User: The target is the HigA family addiction module antidote protein from Alcaligenaceae, and the sequence may be only one domain of it. The binder is a nanobody.
Target sequence: MWVSHASRQLGVSRVQFSRFINGRAGVTPDLAIRLSKWIPAPTAIMWLQMQADYDLWQAERSGRELQVEPAHGVPA
Starting nanobody: QVQLQESGGGLVQPGGSLRLSCAASGSTSSIFVMGWYRQVPGKERELVATITSAGRTGFADSARGRFTISRGNAKNTVYLQMNNLKPEDTAVYYCWSFNLDSRSSHTWGQGTQVTVSS

Structure prediction before any mutation:
Amino acid sequence: MWVSHASRQLGVSRVQFSRFINGRAGVTPDLAIRLSKWIPAPTAIMWLQMQADYDLWQAERSGRELQVEPAHGVPA
Amino acid sequence: QVQLQESGGGLVQPGGSLRLSCAASGSTSSIFVMGWYRQVPGKERELVATITSAGRTGFADSARGRFTISRGNAKNTVYLQMNNLKPEDTAVYYCWSFNLDSRSSHTWGQGTQVTVSS
Repeated sequence: MWVSHASRQLGVSRVQFSRFINGRAGVTPDLAIRLSKWIPAPTAIMWLQMQADYDLWQAERSGRELQVEPAHGVPA
Repeated sequence: QVQLQESGGGLVQPGGSLRLSCAASGSTSSIFVMGWYRQVPGKERELVATITSAGRTGFADSARGRFTISRGNAKNTVYLQMNNLKPEDTAVYYCWSFNLDSRSSHTWGQGTQVTVSS
């Protein structure tokens, strides 16, 4: 009931909203802006920061070994 | 409706830690997002930390790296762990929630004082 009402207020599909609230879909810039207009906080930028923190945490947890050579500056 | 009760505030020395608790009661299944604001006298409340129903967390720049926010097993209690406290963290800390009920409304706690002073 409230999922259908909330998704209509946000202007997104029920499927999109349901996936968002259960953690199955991330926050896009479009959704962040919609959320910030729908409720007074968090702000749009904070919604995106929350998503970035989660994505980074997930990537680090994946156990992938990334091969990266550190960049070297020009010697003084 | 939802009611919020804060606890855990107090006096602490710089560099110290405090853990604030916010117990939610009532229609807690309607809570979409919870968080912590703080207010210094003469200034507006500022959002410090937030946690969604899906467990995503966010922080103001002043809190990032020093504070964490978590939810208890029953999901009715939210904790703010504040580490490496500084005098500028002195404020009244308010638990806050946004609820998806018939009117979609805010709920505020009564506030708990945090004082960081030597």
Where does the nanobody sit, and how far can the answers be trusted?

Reply: It sits on a largely greasy helical surface of the target, where Phe17, Phe20, Ile21, Trp38, Trp47 and Met50 are exposed, bordered by a loop with Ile39, Pro40 and Pro42. In the starting model, the binder's Phe32 (CDR1) lies among the aromatics, Leu100 (CDR3) meets Phe17 and Trp38, and framework Arg64 forms a salt bridge with the target's Asp53. Numbering is sequential along each chain, not an antibody scheme. Structures and outcomes alike are computed, not measured, so "better" means only that a design is predicted to be better.

User: Take Asp101→Ala, in CDR3. Where does this candidate land relative to the parent, here the starting design?

Reply: Far below it, by prediction, so the parent stays. Asp101 only grazes the target's Trp2. With Ala, the model no longer settles on a trustworthy placement, so new contacts can't be read. The substitution removes a negative charge, which may matter more than the light contact suggests.

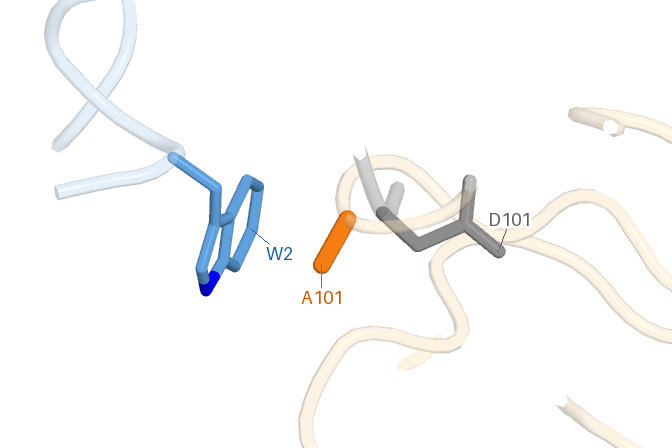
Close-up of Asp101→Ala, with the old side chain gray, the new one orange and the target's Trp2 blue. Here and below, any dashes link polar atoms that lie close in one sampled model; the text counts only contacts that most of the models share.

User: Next, Thr28→Ile, in CDR1. Is this candidate predicted to bind the target less well than the parent?

Reply: No; it is predicted to bind better, and Ile28 carries forward into a new parent. Neither Thr28 nor Ile28 has a steady contact with the target, so the contacts don't explain the gain.

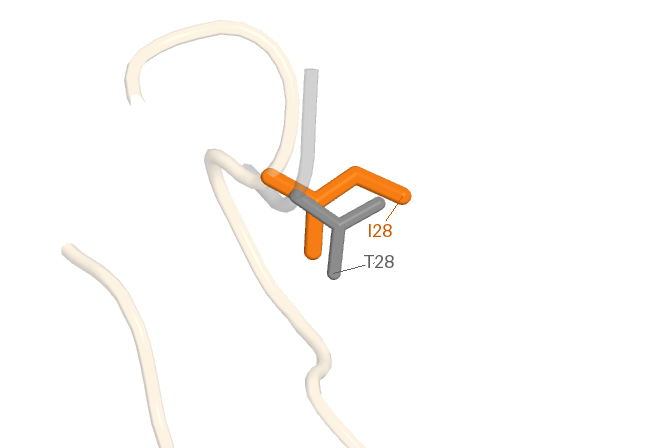
Close-up of Thr28→Ile, with no target residue near enough to be drawn.

User: Now two substitutions together: Phe32→Trp in CDR1 and Arg56→Leu in CDR2. How would you describe their impact on predicted binding?

Reply: Positive, most likely, and both carry forward. Phe32 already sits among the target's Phe20, Ile21, Trp38 and Trp47. Trp32 keeps those neighbors and adds Leu35, while giving up Phe17 and Ile39. Arg56 hydrogen-bonds to the backbone of the target's Gly23 and lies on Tyr54; Leu56 drops that bond, keeps Tyr54 and reaches Met50 and Gln51. More greasy surface on a greasy site is a plausible reason, but the pair doesn't show which substitution matters more.

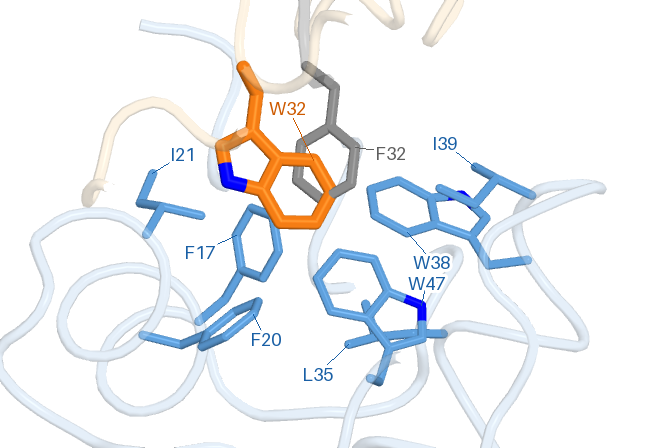
Close-up of Phe32→Trp beside the target's Phe17, Phe20, Ile21, Leu35, Trp38, Ile39 and Trp47.

User: Ala54→Gly, in CDR2. After it, how well is this binder predicted to bind?

Reply: Probably less well than before, so the parent stays. Ala54 lightly touches the target's Phe20, Ile21, Asn22, Gly23 and Tyr54. Gly54 has no side chain to do so, and none of those contacts holds. Arg64 also loses its contact with the target's Gln49. The missing methyl group may be the cost.

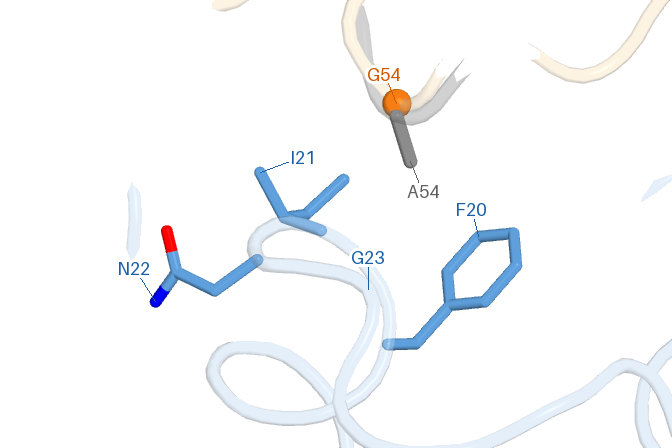
Close-up of Ala54→Gly beside the target's Phe20, Ile21, Asn22 and Gly23.

User: And the opposite change in size, Ala54→Phe? Where does it land relative to the parent?

Reply: Far below it, by prediction; Ala54 stays. Phe54 actually makes fuller contact with the target's Phe20, Ile21, Asn22 and Gly23. Nearby, though, Leu56 loses Gln51 and Arg64 loses Gln49, while Thr50 gains Pro42. Perhaps the space suits a small side chain, and a bulky one is paid for elsewhere.

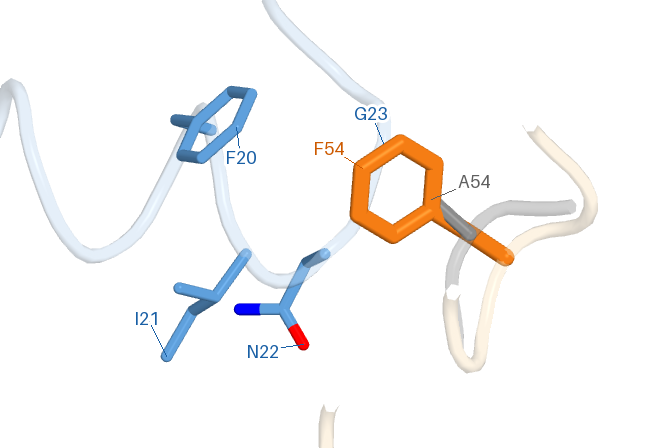
Close-up of Ala54→Phe beside the target's Phe20, Ile21, Asn22 and Gly23.

User: Two in CDR3: Arg103→Asp with His106→Glu. Is this candidate predicted to bind less well than the parent?

Reply: No, it is predicted to bind about as well, and with no gain the parent stays. Arg103 only brushes the target's His5, and Asp103 touches nothing steadily. His106 lies against Ile39 and Pro40; Glu106 keeps just Pro40. Ser104 loses its hydrogen bond to the target's Gln9, but Trp32 gains Ile39 and Leu100 gains Trp2. Gains and losses may roughly cancel.

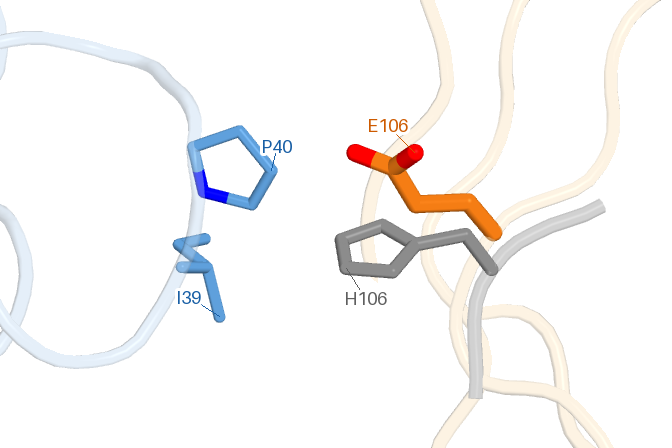
Close-up of His106→Glu beside the target's Ile39 and Pro40.

User: Back in CDR2, Ser53→Ile together with Ala54→Val. How would you describe the impact on predicted binding?

Reply: Strongly negative, most likely; neither is kept. Ile53 touches the target's Ile21 as lightly as Ser53 does. Val54 still brushes Phe20, Ile21 and Gly23 but no longer Asn22 or Tyr54. Farther off, Leu100 trades Ile21 for Trp2. Added bulk in a tight spot may be the problem, though the pair can't say at which position.

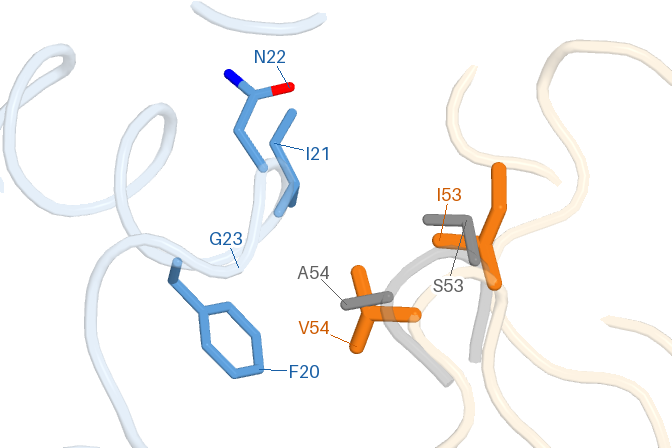
Close-up of Ser53→Ile and Ala54→Val beside the target's Phe20, Ile21, Asn22 and Gly23.

User: Asp101→Pro with Ser104→Arg, both in CDR3. After these, how well is this binder predicted to bind?

Reply: Probably much less well than before, so the parent stays. Asp101 grazes the target's Trp2 and His5; Pro101 rests more fully on Trp2 but leaves His5. Ser104 hydrogen-bonds to Gln9, whereas Arg104 finds no steady partner. Trp32 also loses Ile21. Losing the acid at 101 and the small polar group at 104 may both hurt, but their shares are unknown.

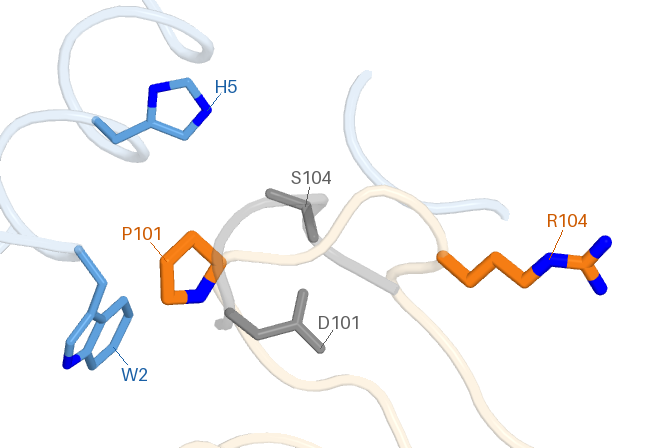
Close-up of Asp101→Pro and Ser104→Arg, the old binder laid onto the new pose, beside the target's Trp2 and His5.

User: Gly55→Asn in CDR2 with Phe98→Met in CDR3. Where does this candidate land relative to the parent?

Reply: On par, by prediction, so the parent is unchanged. Asn55 brushes the target's Tyr54 just as Gly55 does. Met98 rests on Trp38 and Ile39, exactly as Phe98 does, perhaps because either greasy side chain suits that patch. Ser53 gains a hydrogen bond to the backbone of Ile21, while Leu100 loses its contact with that residue.

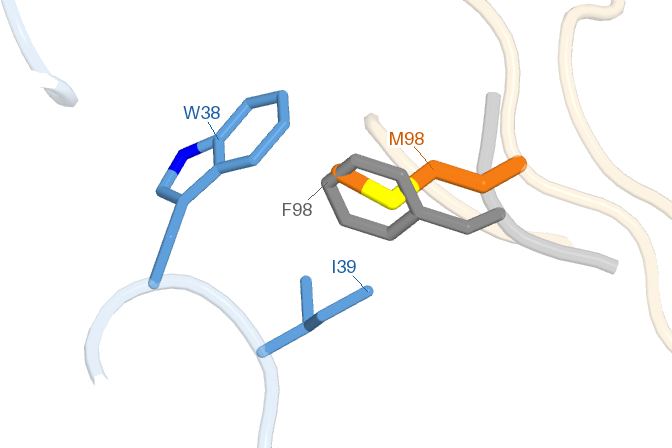
Close-up of Phe98→Met beside the target's Trp38 and Ile39.

User: Thr50→Asp, in CDR2. Is this candidate predicted to bind less well than the parent?

Reply: Yes, it is predicted to bind much less well, and Thr50 stays. Thr50 lies against the target's Met50. With Asp50 the model finds no placement it can stand behind, so there are no new contacts to interpret. A negative charge facing a greasy methionine is a likely reason.

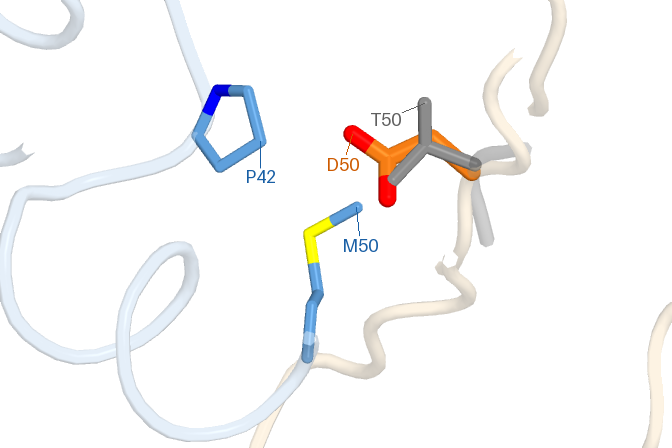
Close-up of Thr50→Asp beside the target's Pro42 and Met50.

User: Asp101 again, this time Asp101→Gly. How would you describe its impact on predicted binding?

Reply: Negative, most likely, so Asp101 remains. Gly101 still grazes the target's Trp2 but leaves His5. Ser104 loses its hydrogen bond to Gln9 and Ser102 its contact with Trp2, though Leu100 picks up Trp2. As with Ala101, the negative charge is gone, which may be the common cause; the contacts don't explain why Gly is predicted to cost less than Ala.

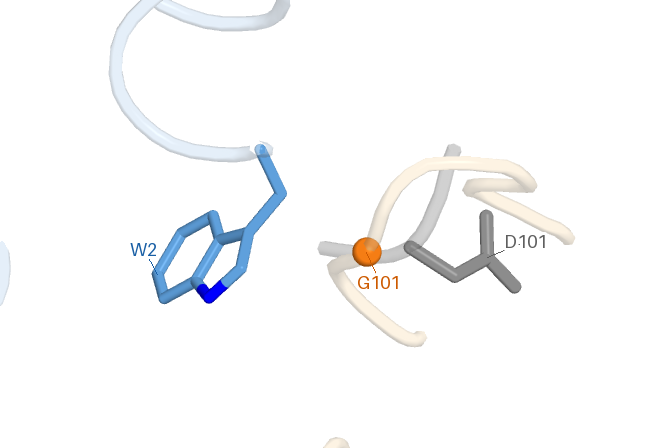
Close-up of Asp101→Gly beside the target's Trp2.

User: Trp32→Met in CDR1 with Ser104→Thr in CDR3. After these, how well is this binder predicted to bind?

Reply: Probably less well than before; neither is kept. Trp32 spans the target's Phe20, Ile21, Leu35, Trp38 and Trp47, but Met32 holds only Phe20 and Trp38. Thr104 here lacks the hydrogen bond to Gln9 that Ser104 makes. A slimmer, non-aromatic side chain at 32 may cover too little, but the change at 104 could contribute too.

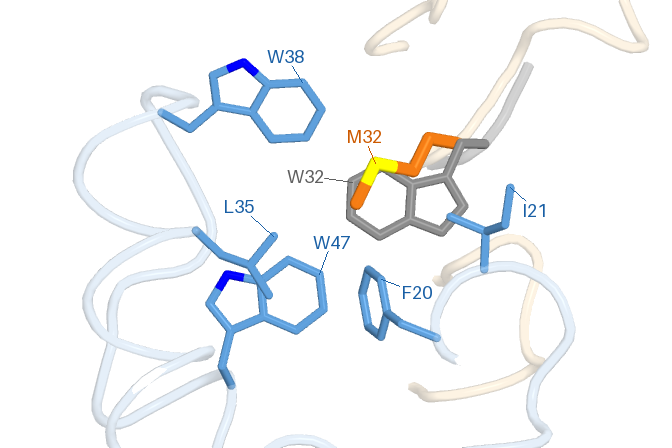
Close-up of Trp32→Met beside the target's Phe20, Ile21, Leu35, Trp38 and Trp47.

User: Thr57→Pro, toward the end of CDR2. Where does it land relative to the parent?

Reply: Far below it, by prediction, so Thr57 stays. Residue 57 brushes the target's Met50 either way. The difference shows in its neighbors: Thr50 and Leu56 both lose Met50, and Leu47 loses Pro42, although Thr50 gains Pro42 and Trp32 gains Ile39. The lost grip on Met50 may account for the drop.

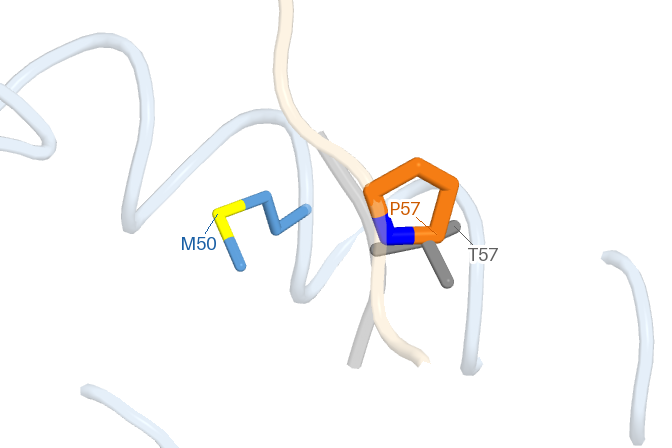
Close-up of Thr57→Pro beside the target's Met50.

User: Trp32→Tyr, on its own. Is this candidate predicted to bind less well than the parent?

Reply: Yes, it is predicted to bind much less well, and Trp32 stays. Tyr32 keeps the target's Phe20 and Ile21 but loses Leu35, Trp38 and Trp47. Tyrosine is aromatic too, but smaller and more polar, which may suit this greasy pocket less well. Here the substitution stands alone, so the predicted loss belongs to position 32.

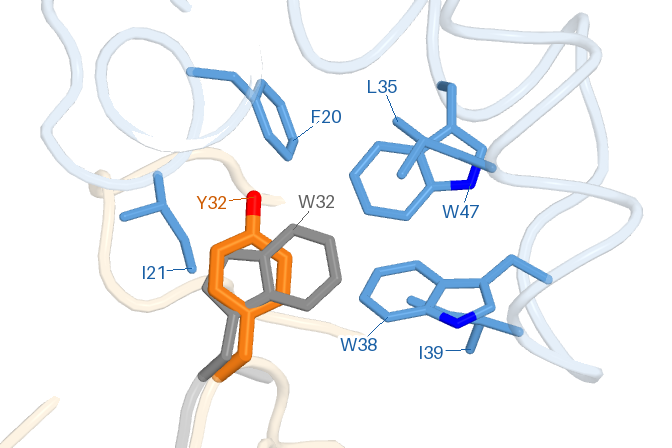
Close-up of Trp32→Tyr beside the target's Phe20, Ile21, Leu35, Trp38, Ile39 and Trp47.

User: Thr57→Ile. How would you describe its impact on predicted binding?

Reply: Positive, most likely, and Ile57 joins the parent. It touches the target's Met50 as lightly as Thr57 does and also brushes Asp53. Arg64 loses Gln49, but Leu56 and Thr50 keep Met50, unlike with Pro57. A greasier side chain near Met50 may help, though such light contacts explain only so much.

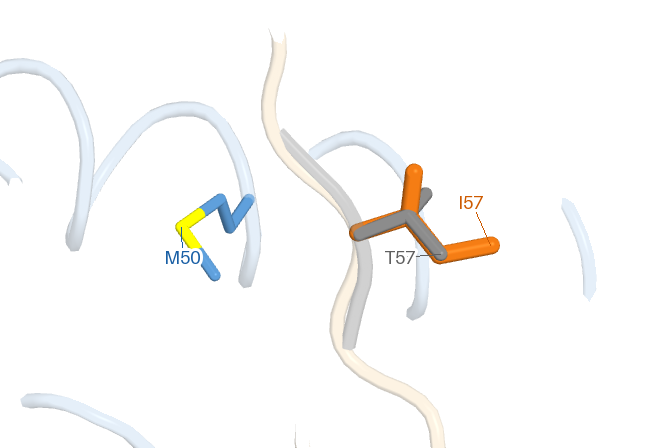
Close-up of Thr57→Ile beside the target's Met50.

User: Two more in CDR2: Ala54→Ile with Phe59→Leu. After these, how well is this binder predicted to bind?

Reply: Probably much less well than before, so the parent stays. Ile54 presses on the target's Asn22 and Gly23 but loses Ala54's light touches on Phe20, Ile21 and Tyr54. Leu59 grazes Met46 just as Phe59 does. Elsewhere, Leu100 loses a backbone-to-backbone hydrogen bond with Trp2. Bulk at 54 is again a plausible cause, but not an isolated one.

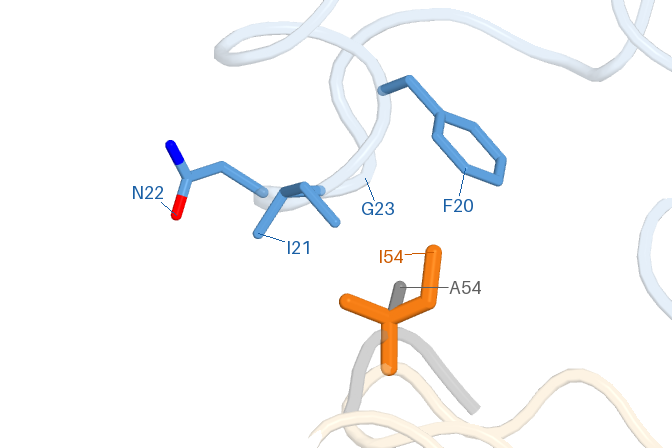
Close-up of Ala54→Ile beside the target's Phe20, Ile21, Asn22 and Gly23.

User: Leu56→Tyr in CDR2 with Ser102→Asp in CDR3. Where does this candidate land relative to the parent?

Reply: Far below it, by prediction; neither is kept. Yet Tyr56 touches the same Met50, Gln51 and Tyr54 of the target as Leu56, and Asp102 stays on Trp2 while its backbone gains a hydrogen bond to His5. The contacts don't explain the drop.

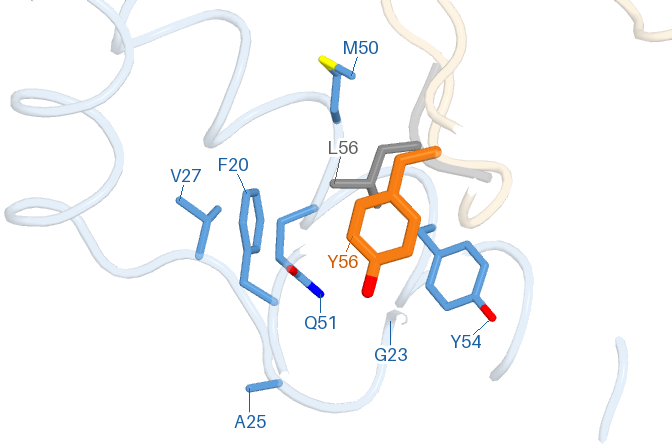
Close-up of Leu56→Tyr beside the target's Phe20, Gly23, Ala25, Val27, Met50, Gln51 and Tyr54.

User: Arg103→Gln with Ser104→Thr, in CDR3. Is this candidate predicted to bind less well than the parent?

Reply: No; it is predicted to bind better, and both carry forward. Gln103 brushes the target's Gln9 as well as His5, which Arg103 already touches. Thr104 keeps the hydrogen bond to Gln9 and adds contact with Ala6. Trp32 gains Met1, while Ser102 loses Trp2. Thr104's extra methyl group may help by reaching Ala6, but the two substitutions aren't separated.

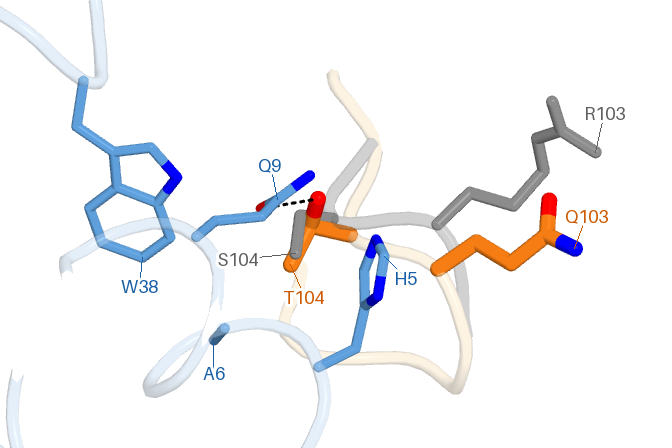
Close-up of Arg103→Gln and Ser104→Thr beside the target's His5, Ala6, Gln9 and Trp38.

User: Which design is the overall best, and what is it built from?

Reply: It is this last candidate, predicted to be far better than the starting design. It carries Thr28→Ile, Phe32→Trp, Arg56→Leu, Thr57→Ile, Arg103→Gln and Ser104→Thr.
Final design: QVQLQESGGGLVQPGGSLRLSCAASGSISSIWVMGWYRQVPGKERELVATITSAGLIGFADSARGRFTISRGNAKNTVYLQMNNLKPEDTAVYYCWSFNLDSQTSHTWGQGTQVTVSS

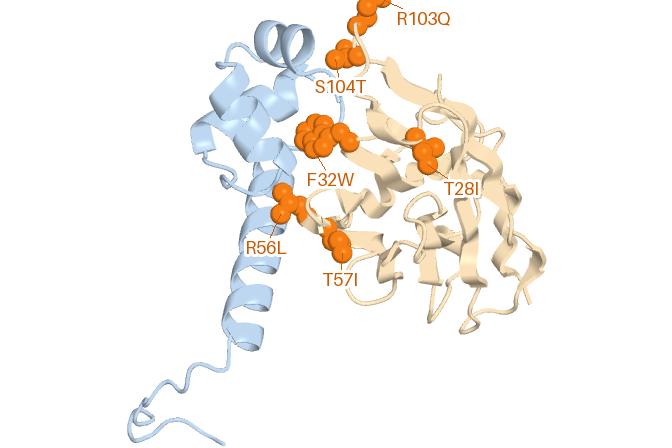
The whole final complex, target pale blue and binder pale orange, with the side chains that differ from the start as orange spheres.

User: So what does this target want from a binder?

Reply: The predictions favor a broad greasy surface with a few well-placed polar groups. At 32, they favor Trp, which lies among the target's Phe20, Ile21, Trp38 and Trp47; Tyr alone is predicted to cost a lot, and Met also fares worse, though alongside another change. At 56, Leu suits Met50 and Tyr54, but its own share of the predicted gain is unproven.

Position 54 favors Ala: Gly is too little, Phe too much, and Val and Ile also fall far behind in pairs. At 50, keep Thr against Met50 and avoid Asp. At 57, Ile is favored and Pro is not.

In CDR3, keep Asp101, since every replacement tried is predicted to hurt, although Pro came with a second change. At 104, a small hydroxyl side chain that can reach Gln9 looks best; Thr does so in the final design but not beside Met32. Position 98 seems to accept Phe or Met, and 106 may tolerate change, both judged only from pairs. Leu47, Arg64 with its salt bridge to Asp53, and Leu100 also hold the final interface, but no substitution tests them. Ile28 is favored too, for reasons the contacts don't show.